The target is a putative transcriptional regulator from Cyanobacteriota, possibly just one domain of it.

Target sequence: MGSSSRITAGVKKTLSLKQPQVGYLIRELRQLAGLTQEQFALRLGVAYATINRWENARVQPSSLALQQIRAVIDELGESPSPQLREGSRNLLLSYLEIQD

Starting binder sequence: NPPVVMTPEEEAVYEIIYARAYNEVFRSGGDREEVREAFRRAFRLLKRRFPPEKAFALLDRIAQRLEDFLGIRFDLEELKRELAAEQ

Here is the predicted structure of the unmutated complex.
């Protein structure tokens, strides 16, 4: 088991981010995956306008939507591409709190 | 360069700082000013946990990891001079 797997094992299974941070995460994930908003919408099974609203902090995603988004991150974490594995790992870690 | 020794707790904090810098730089598309600000923010966080010499060494490590994964070269000499003057 590599060090990146060990680090992310402590990350909560459920994303609990609020806007505007969750919008940043969604855009970052989509860009990491190399997808347009329309392509990402198709992958998640939602309307294009929904992705747009999420990324622009117009609407808070539901808890079900957050589960779907987390599943995409986890899928990239199993990619044969080291860049995708590193990017998805860092996406999960970047929103953790740093204890003082 | 001597290795930077960290406890497991320090290493976990370092990894979060690196991950945040990674995402900021990735999001920026390599924009020079945004990259500089990402490193400045990373250094501020490192300073809270590490003495200055170690904080600078870890900043260099972050830069190397970002170059390795993002393929973008960073010239941090001016920024490091600014940060050192602020100490």
């Amino acid at each position: 088991m590599g060090s990146s797997s060990r680090i992310t094992a402590g990350v909560k299974k459920t994303l609990s981010l609020k806007q505007p941070q969750v919008g940043y995460l969604i855009r970052e994930l989509r860009q990491l995956a190399g997808l347009t908003q329309e392509q990402f919408a198709l992958r998640l099974g939602v309307a294009y306008a929904t992705i747009n609203r999420w990324e622009n902090a117009r609407v808070q995603p539901s808890s079900l939507a957050l589960q779907q988004i987390r599943a995409v991150i986890d899928e990239l974490g199993e990619s044969p591409s080291p860049q995708l594995r590193e990017g998805s790992r860092n996406l999960l870690l970047s929103y953790l709190e740093i204890q003082d | 360069n001597p290795p930077v020794v960290m406890t497991p707790e320090e290493e976990a904090v370092y990894e979060i700082i690196y991950a945040r810098a990674y995402n900021e730089v990735f999001r920026s598309g390599g924009d020079r000013e945004e990259v500089r600000e990402a490193f400045r923010r990373a250094f501020r966080l490192l300073k809270r946990r590490f003495p200055p010499e170690k904080a600078f060494a870890l900043l260099d490590r972050i830069a190397q990891r970002l170059e390795d994964f993002l393929g973008i070269r960073f010239d941090l000499e001016e920024l490091k001079r600014e940060l050192a003057a602020e100490q």

All structures and binding effects described here come from computation, and none has been measured in a laboratory.

## Mutant 1: V13Q and R20K

With V13Q and R20K in the binder's first helix, the predicted interaction with the target is strengthened. V13 rests against the target's I98, whereas Q13 lies against Q99 and hydrogen-bonds to its backbone, which a valine side chain cannot do. K20 keeps arginine's hydrogen bonds to the backbone of target S94 and L96, and the binder's I17 and R49 now also touch I98.

The target's tail seems more firmly held, though neither change is tested alone. This mutant becomes the working design.

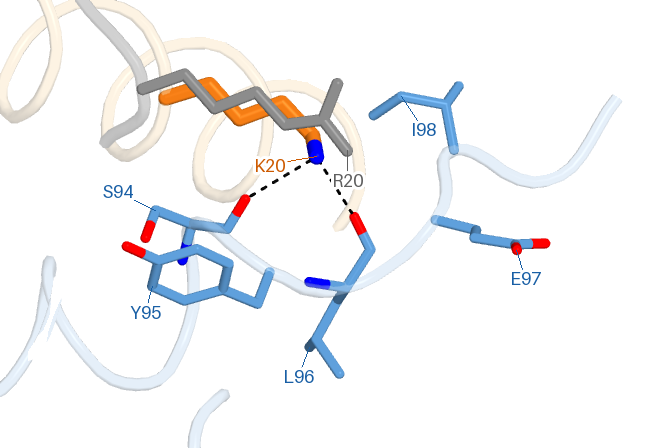
R20K beside target residues S94, L96 and I98, with the old side chain in gray, the new one in orange and the target's residues in blue. The close-ups each come from a single predicted structure, whose polar contacts are dashed; the discussion ignores those that don't recur across predictions.

## Mutant 2: R49H and F69L

R49H and F69L are predicted to make the binder bind far worse, with no reliable placement on the target. In the working design, R49 reaches from the second helix to hydrogen-bond with the backbone of target Q99 and D100, while F69 in the third helix lies against P82 and E86. Both replacements are smaller and may fall short of those partners. The working design stays.

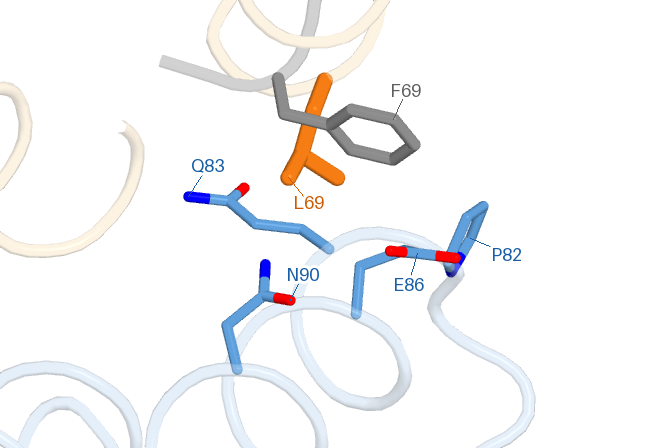
F69L with target residues P82, Q83 and E86.

## Mutant 3: N23D and L45I

N23D with L45I likely disfavors complex formation strongly, and no convincing complex emerges. The binder's N23 hydrogen-bonds to target S94 and the backbone of N90. Aspartate lacks the amide donor and brings a negative charge near the target's E28. In the second helix, branching at I45 could also disturb the contact L45 makes with target I98. Both changes are dropped.

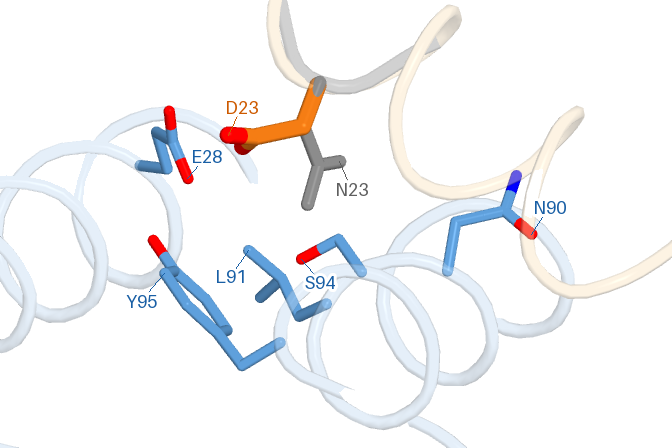
N23D with target residues E28, N90, L91 and S94.

## Mutant 4: E15F and F26H

Judged against the working design, the computed effect of E15F and F26H on binding is a large reduction. Phenylalanine cannot maintain E15's salt bridge to target R89, and histidine offers a smaller, more polar ring where F26 meets target Q31 and L32. Either loss could explain why the model cannot place this mutant with confidence. It is set aside.

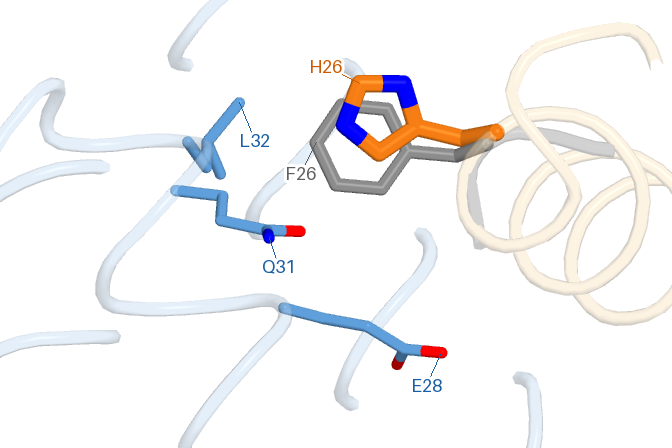
F26H with target residues E28, Q31 and L32.

## Mutant 5: P8W and E15D

P8W and E15D leave the design about equally good at binding, by prediction. D15 preserves the salt bridge to target R89 and adds a contact with I7, so a shorter acid appears to serve here. W8 reaches target R6, where proline had no lasting partner. The extra contacts bring no clear benefit, and the working design keeps P8 and E15.

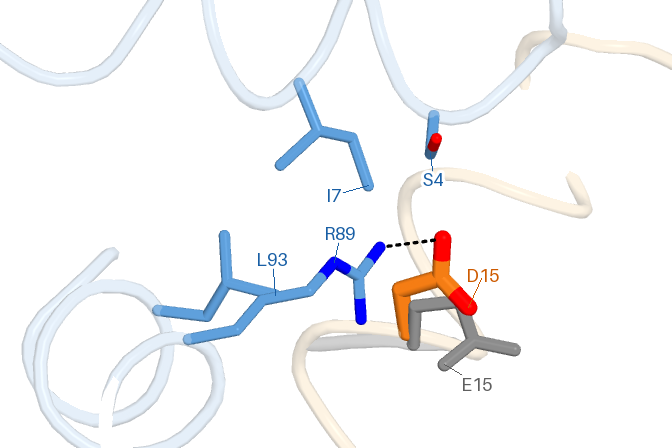
E15D with target residues I7, R89 and L93.

## Mutant 6: E15Y and A19Q

In the mutant carrying E15Y and A19Q, the modelled interaction is greatly weakened and has no dependable geometry. An aromatic ring again replaces the acid that pairs with target R89. The binder's A19 fits against target N90, L93 and S94, where glutamine may simply be too large. Neither change is kept.

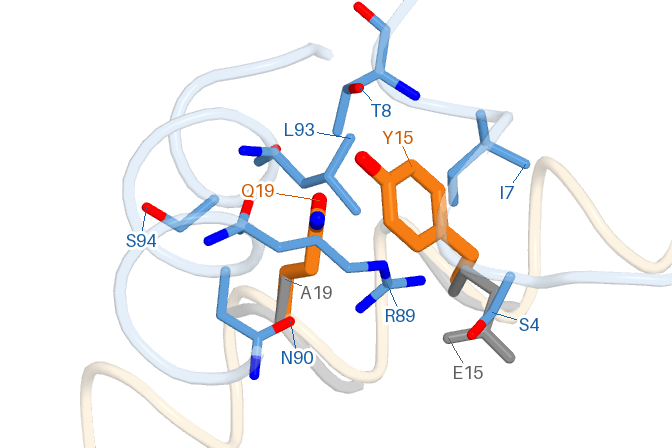
E15Y and A19Q with target residues R89, N90, L93 and S94.

## Mutant 7: N23M and R49H

N23M and R49H are expected to make the binder bind better. M23 gives up asparagine's hydrogen bonds but fits against target E28, N90, L91 and S94, suggesting that a flexible, nonpolar chain suits this spot. H49 loses arginine's backbone hydrogen bonds and only grazes target I98. Elsewhere, the binder's F69 gains target L32, and R65 no longer sits near the like-charged target R89.

The contacts point toward methionine as the source of the gain, but no mutant isolates it. Since R49H is tolerated here, suspicion in mutant 2 shifts toward F69L. Both changes enter the working design.

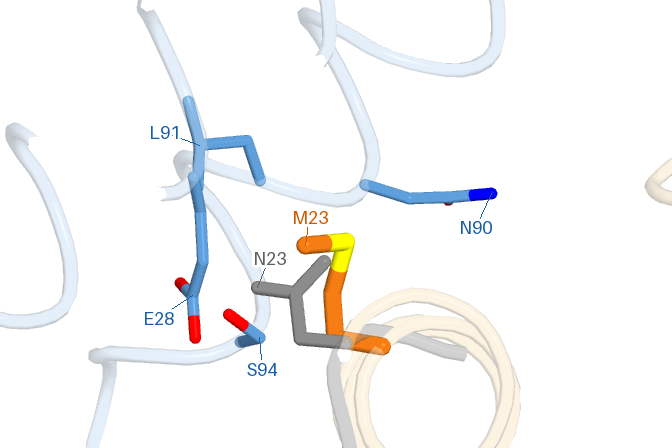
N23M with target residues E28, N90, L91 and S94.

## Mutant 8: Y18L and M23K

Y18L with M23K likely works heavily against complex formation, leaving no trustworthy binding arrangement. Lysine puts a charge where M23 touches target L91. Although target E28 is close, both charged residues tried at this position occur in much poorer mutants, which hints that a neutral chain fits best. L18 also removes the ring that lies against target M1. The working design is unchanged.

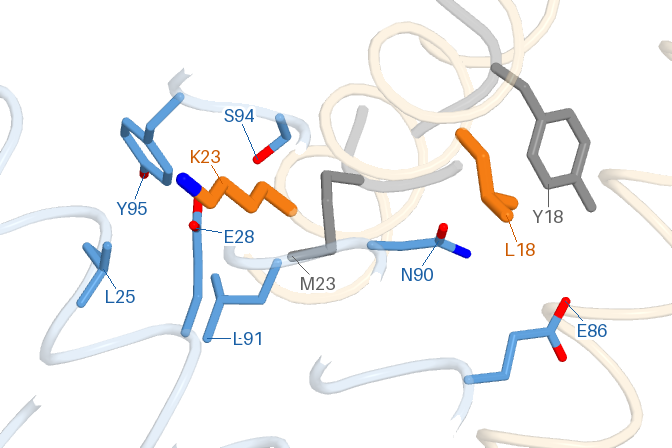
M23K and Y18L with target residues E28, E86, N90 and L91.

## Mutant 9: Q13M and F26W

The predicted effect of Q13M and F26W is a steep drop in binding relative to the working design, with the binder's position unresolved. Methionine cannot make Q13's hydrogen bond to the backbone of target Q99. Tryptophan may be too bulky for the place F26 occupies against target E28, Q31 and L32. The pair is discarded.

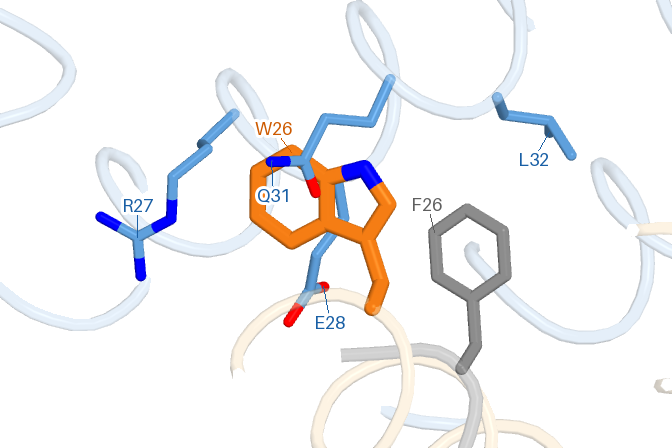
F26W with target residues E28, Q31 and L32.

## Mutant 10: A12E and R27N

A12E and R27N leave a much weaker predicted binder that finds no clear position on the target. The binder's R27 forms a salt bridge with target E28, which the short, neutral asparagine cannot reproduce. A12 has no consistent target contact, so the contacts say little about glutamate there. Neither change carries forward.

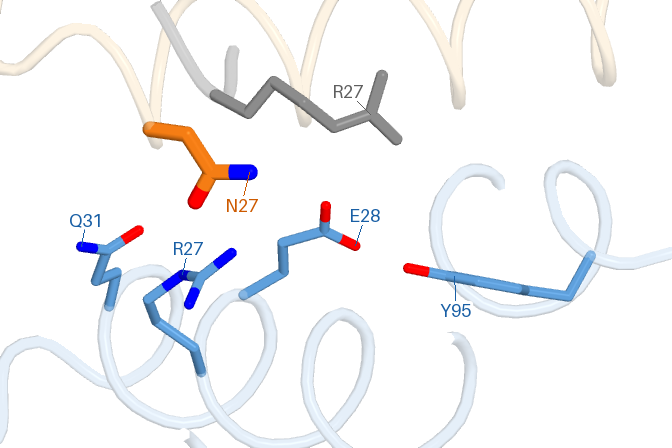
R27N with target residues E28, Q31 and Y95.

## Mutant 11: Q13V and R65D

With Q13V and R65D, the computed interaction is much weaker, and the binder sits differently on the target. R65, in the third helix, forms a salt bridge with target E86, so an acid there would be expected to repel its former partner. D65 instead lies against target S62 and S63, hydrogen-bonding to the latter, while V13 has no lasting contact.

Valine is compatible with the original arrangement in the starting design, making charge reversal the likelier cause. The working design stands.

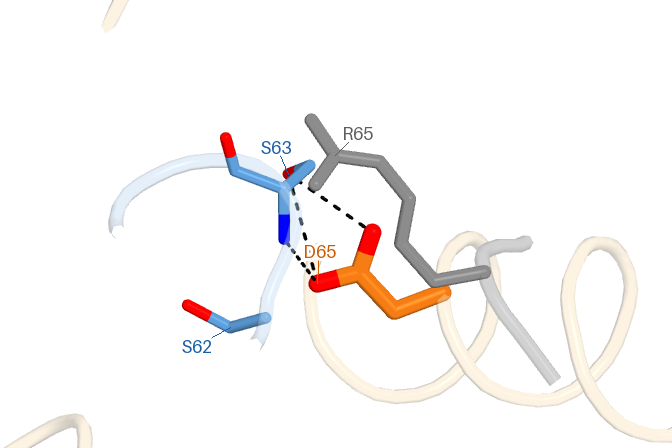
R65D with target residues S62 and S63.

## Mutant 12: A19I and K20R

A19I and K20R make the binder bind far worse in the model, which yields no credible complex. Arginine at position 20 makes the same contacts in the starting design as lysine does now, so isoleucine is the stronger suspect. Like glutamine before it, it probably crowds target N90, L93 and S94. Both changes are left behind.

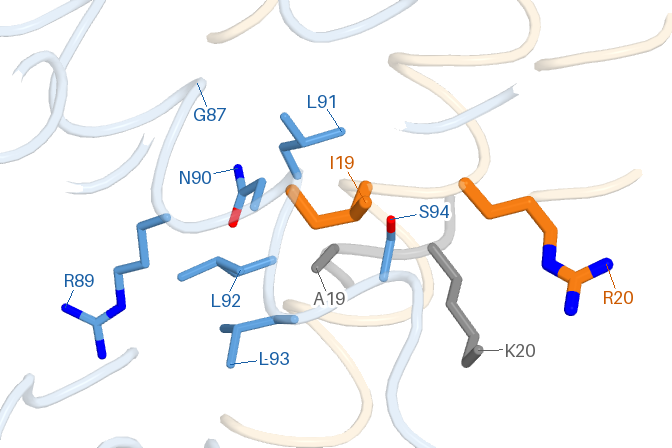
A19I and K20R with target residues N90, L93 and S94.

## Mutant 13: I16D and Y22F

I16D with Y22F likely disfavors the complex by a wide margin, and the binder's placement becomes uncertain. Aspartate puts a charge where I16 makes a nonpolar contact with target L96. F22 retains the ring that lies against target E86, G87 and N90 and loses only a hydroxyl, so it looks the milder change. The working design keeps I16 and Y22.

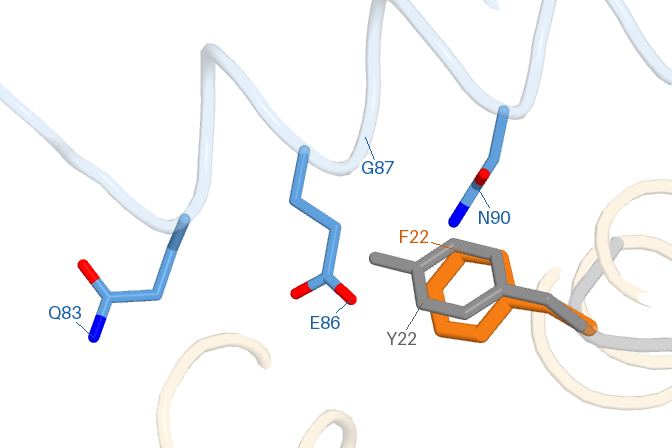
Y22F with target residues E86, G87 and N90.

## Mutant 14: I16K and Y18F

Against the working design, I16K and Y18F bring a large reduction in predicted binding, with no well-defined complex. A positive charge beside target L96 seems no more welcome than a negative one. F18 could in principle preserve tyrosine's contact with target M1, but its own effect is unknown. This mutant is not retained.

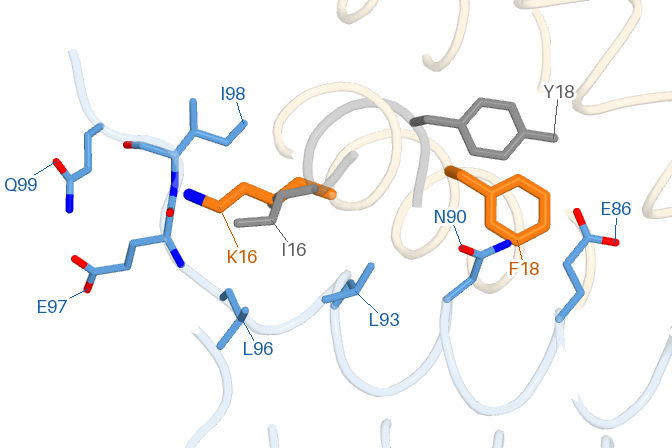
I16K and Y18F with target residues E86, L93, L96 and I98.

## Mutant 15: I16M and K20F

I16M and K20F leave a far weaker binder by prediction, again without a reliable placement. Phenylalanine cannot donate K20's hydrogen bonds to the backbone of target S94 and L96. M16 remains nonpolar, so charge cannot explain every poor result involving position 16; isoleucine's shape may matter, or K20F may dominate. Neither is adopted.

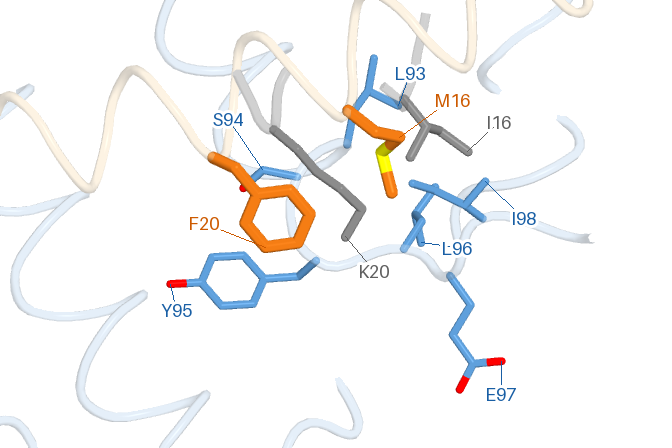
K20F and I16M with target residues S94, L96 and I98.

## Mutant 16: R27F and F50Y

In the mutant with R27F and F50Y, the predicted interaction is sharply weakened and its geometry is in doubt. As in mutant 10, the binder's R27 is replaced by a residue that cannot form a salt bridge with target E28. F50 lies in a binder loop without a regular target partner, so the contacts cannot explain any effect of tyrosine. The working design remains.

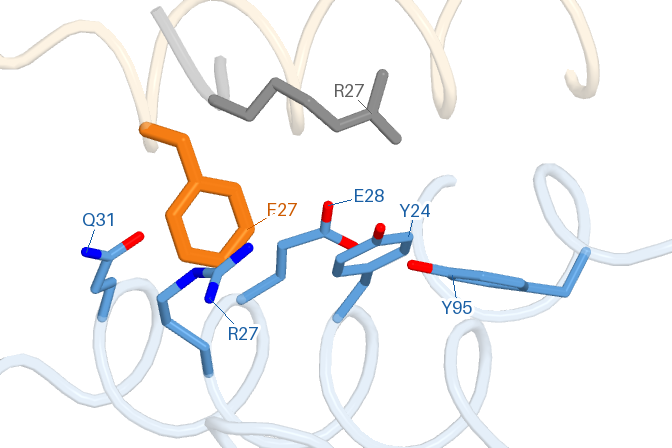
R27F with target residues Y24, E28, Q31 and Y95.

## Mutant 17: Y18K and K20F

Y18K and K20F are predicted to make binding far worse, and no convincing arrangement is found. K18 replaces the ring against target M1 with a charged chain, and F20 once more removes the donor to the backbone of target S94 and L96. Two poor mutants now share K20F, which supports a role for those hydrogen bonds without isolating it. Both changes are dropped.

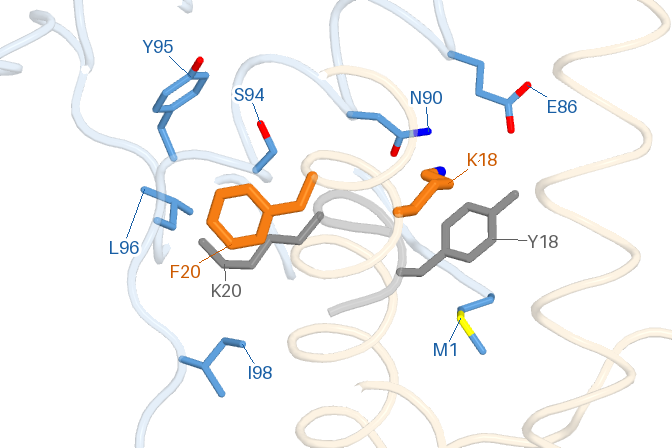
K20F and Y18K with target residues M1, S94, L96 and I98.

## What the target asks of a binder

The best design overall is mutant 7, carrying V13Q, R20K, N23M and R49H. It is predicted to bind far better than the starting design, and its interface is modelled with confidence.

Final binder sequence: NPPVVMTPEEEAQYEIIYAKAYMEVFRSGGDREEVREAFRRAFRLLKRHFPPEKAFALLDRIAQRLEDFLGIRFDLEELKRELAAEQ

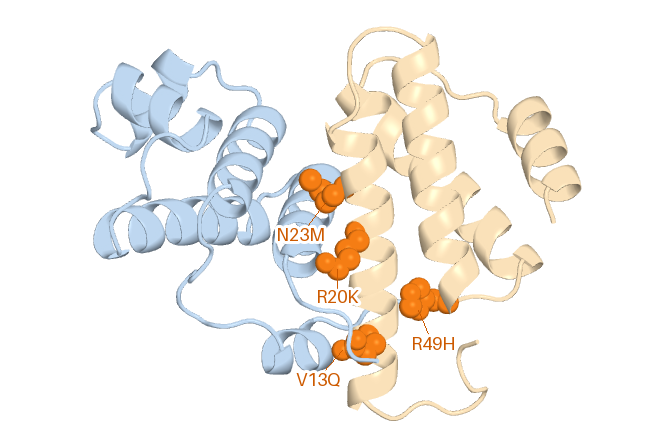
The whole final complex, with the target in pale blue, the binder in pale orange and side chains that differ from the start as orange spheres.

The binder's first helix carries most of the interface. Along the target's tail, the predictions favor hydrogen-bond donors to the backbone, Q13 and K20, with nonpolar I16 and I17 against target L96 and I98. Against the target helix bearing N90 and S94, they favor a small residue at 19, a ring at 22 and a neutral, flexible methionine at 23. The binder's Y18, F26 and F69 add aromatic contacts, while its R27 and R65 pair with target E28 and E86. Either acid appears acceptable at 15.

Because every mutant pairs two changes, the lessons for single positions are inferences. The predictions argue against bulk at 19, charge at 16 or 23, aromatic rings at 15 or 20, replacing the phenylalanines at 26 or 69, and losing the positive charge at 27 or 65.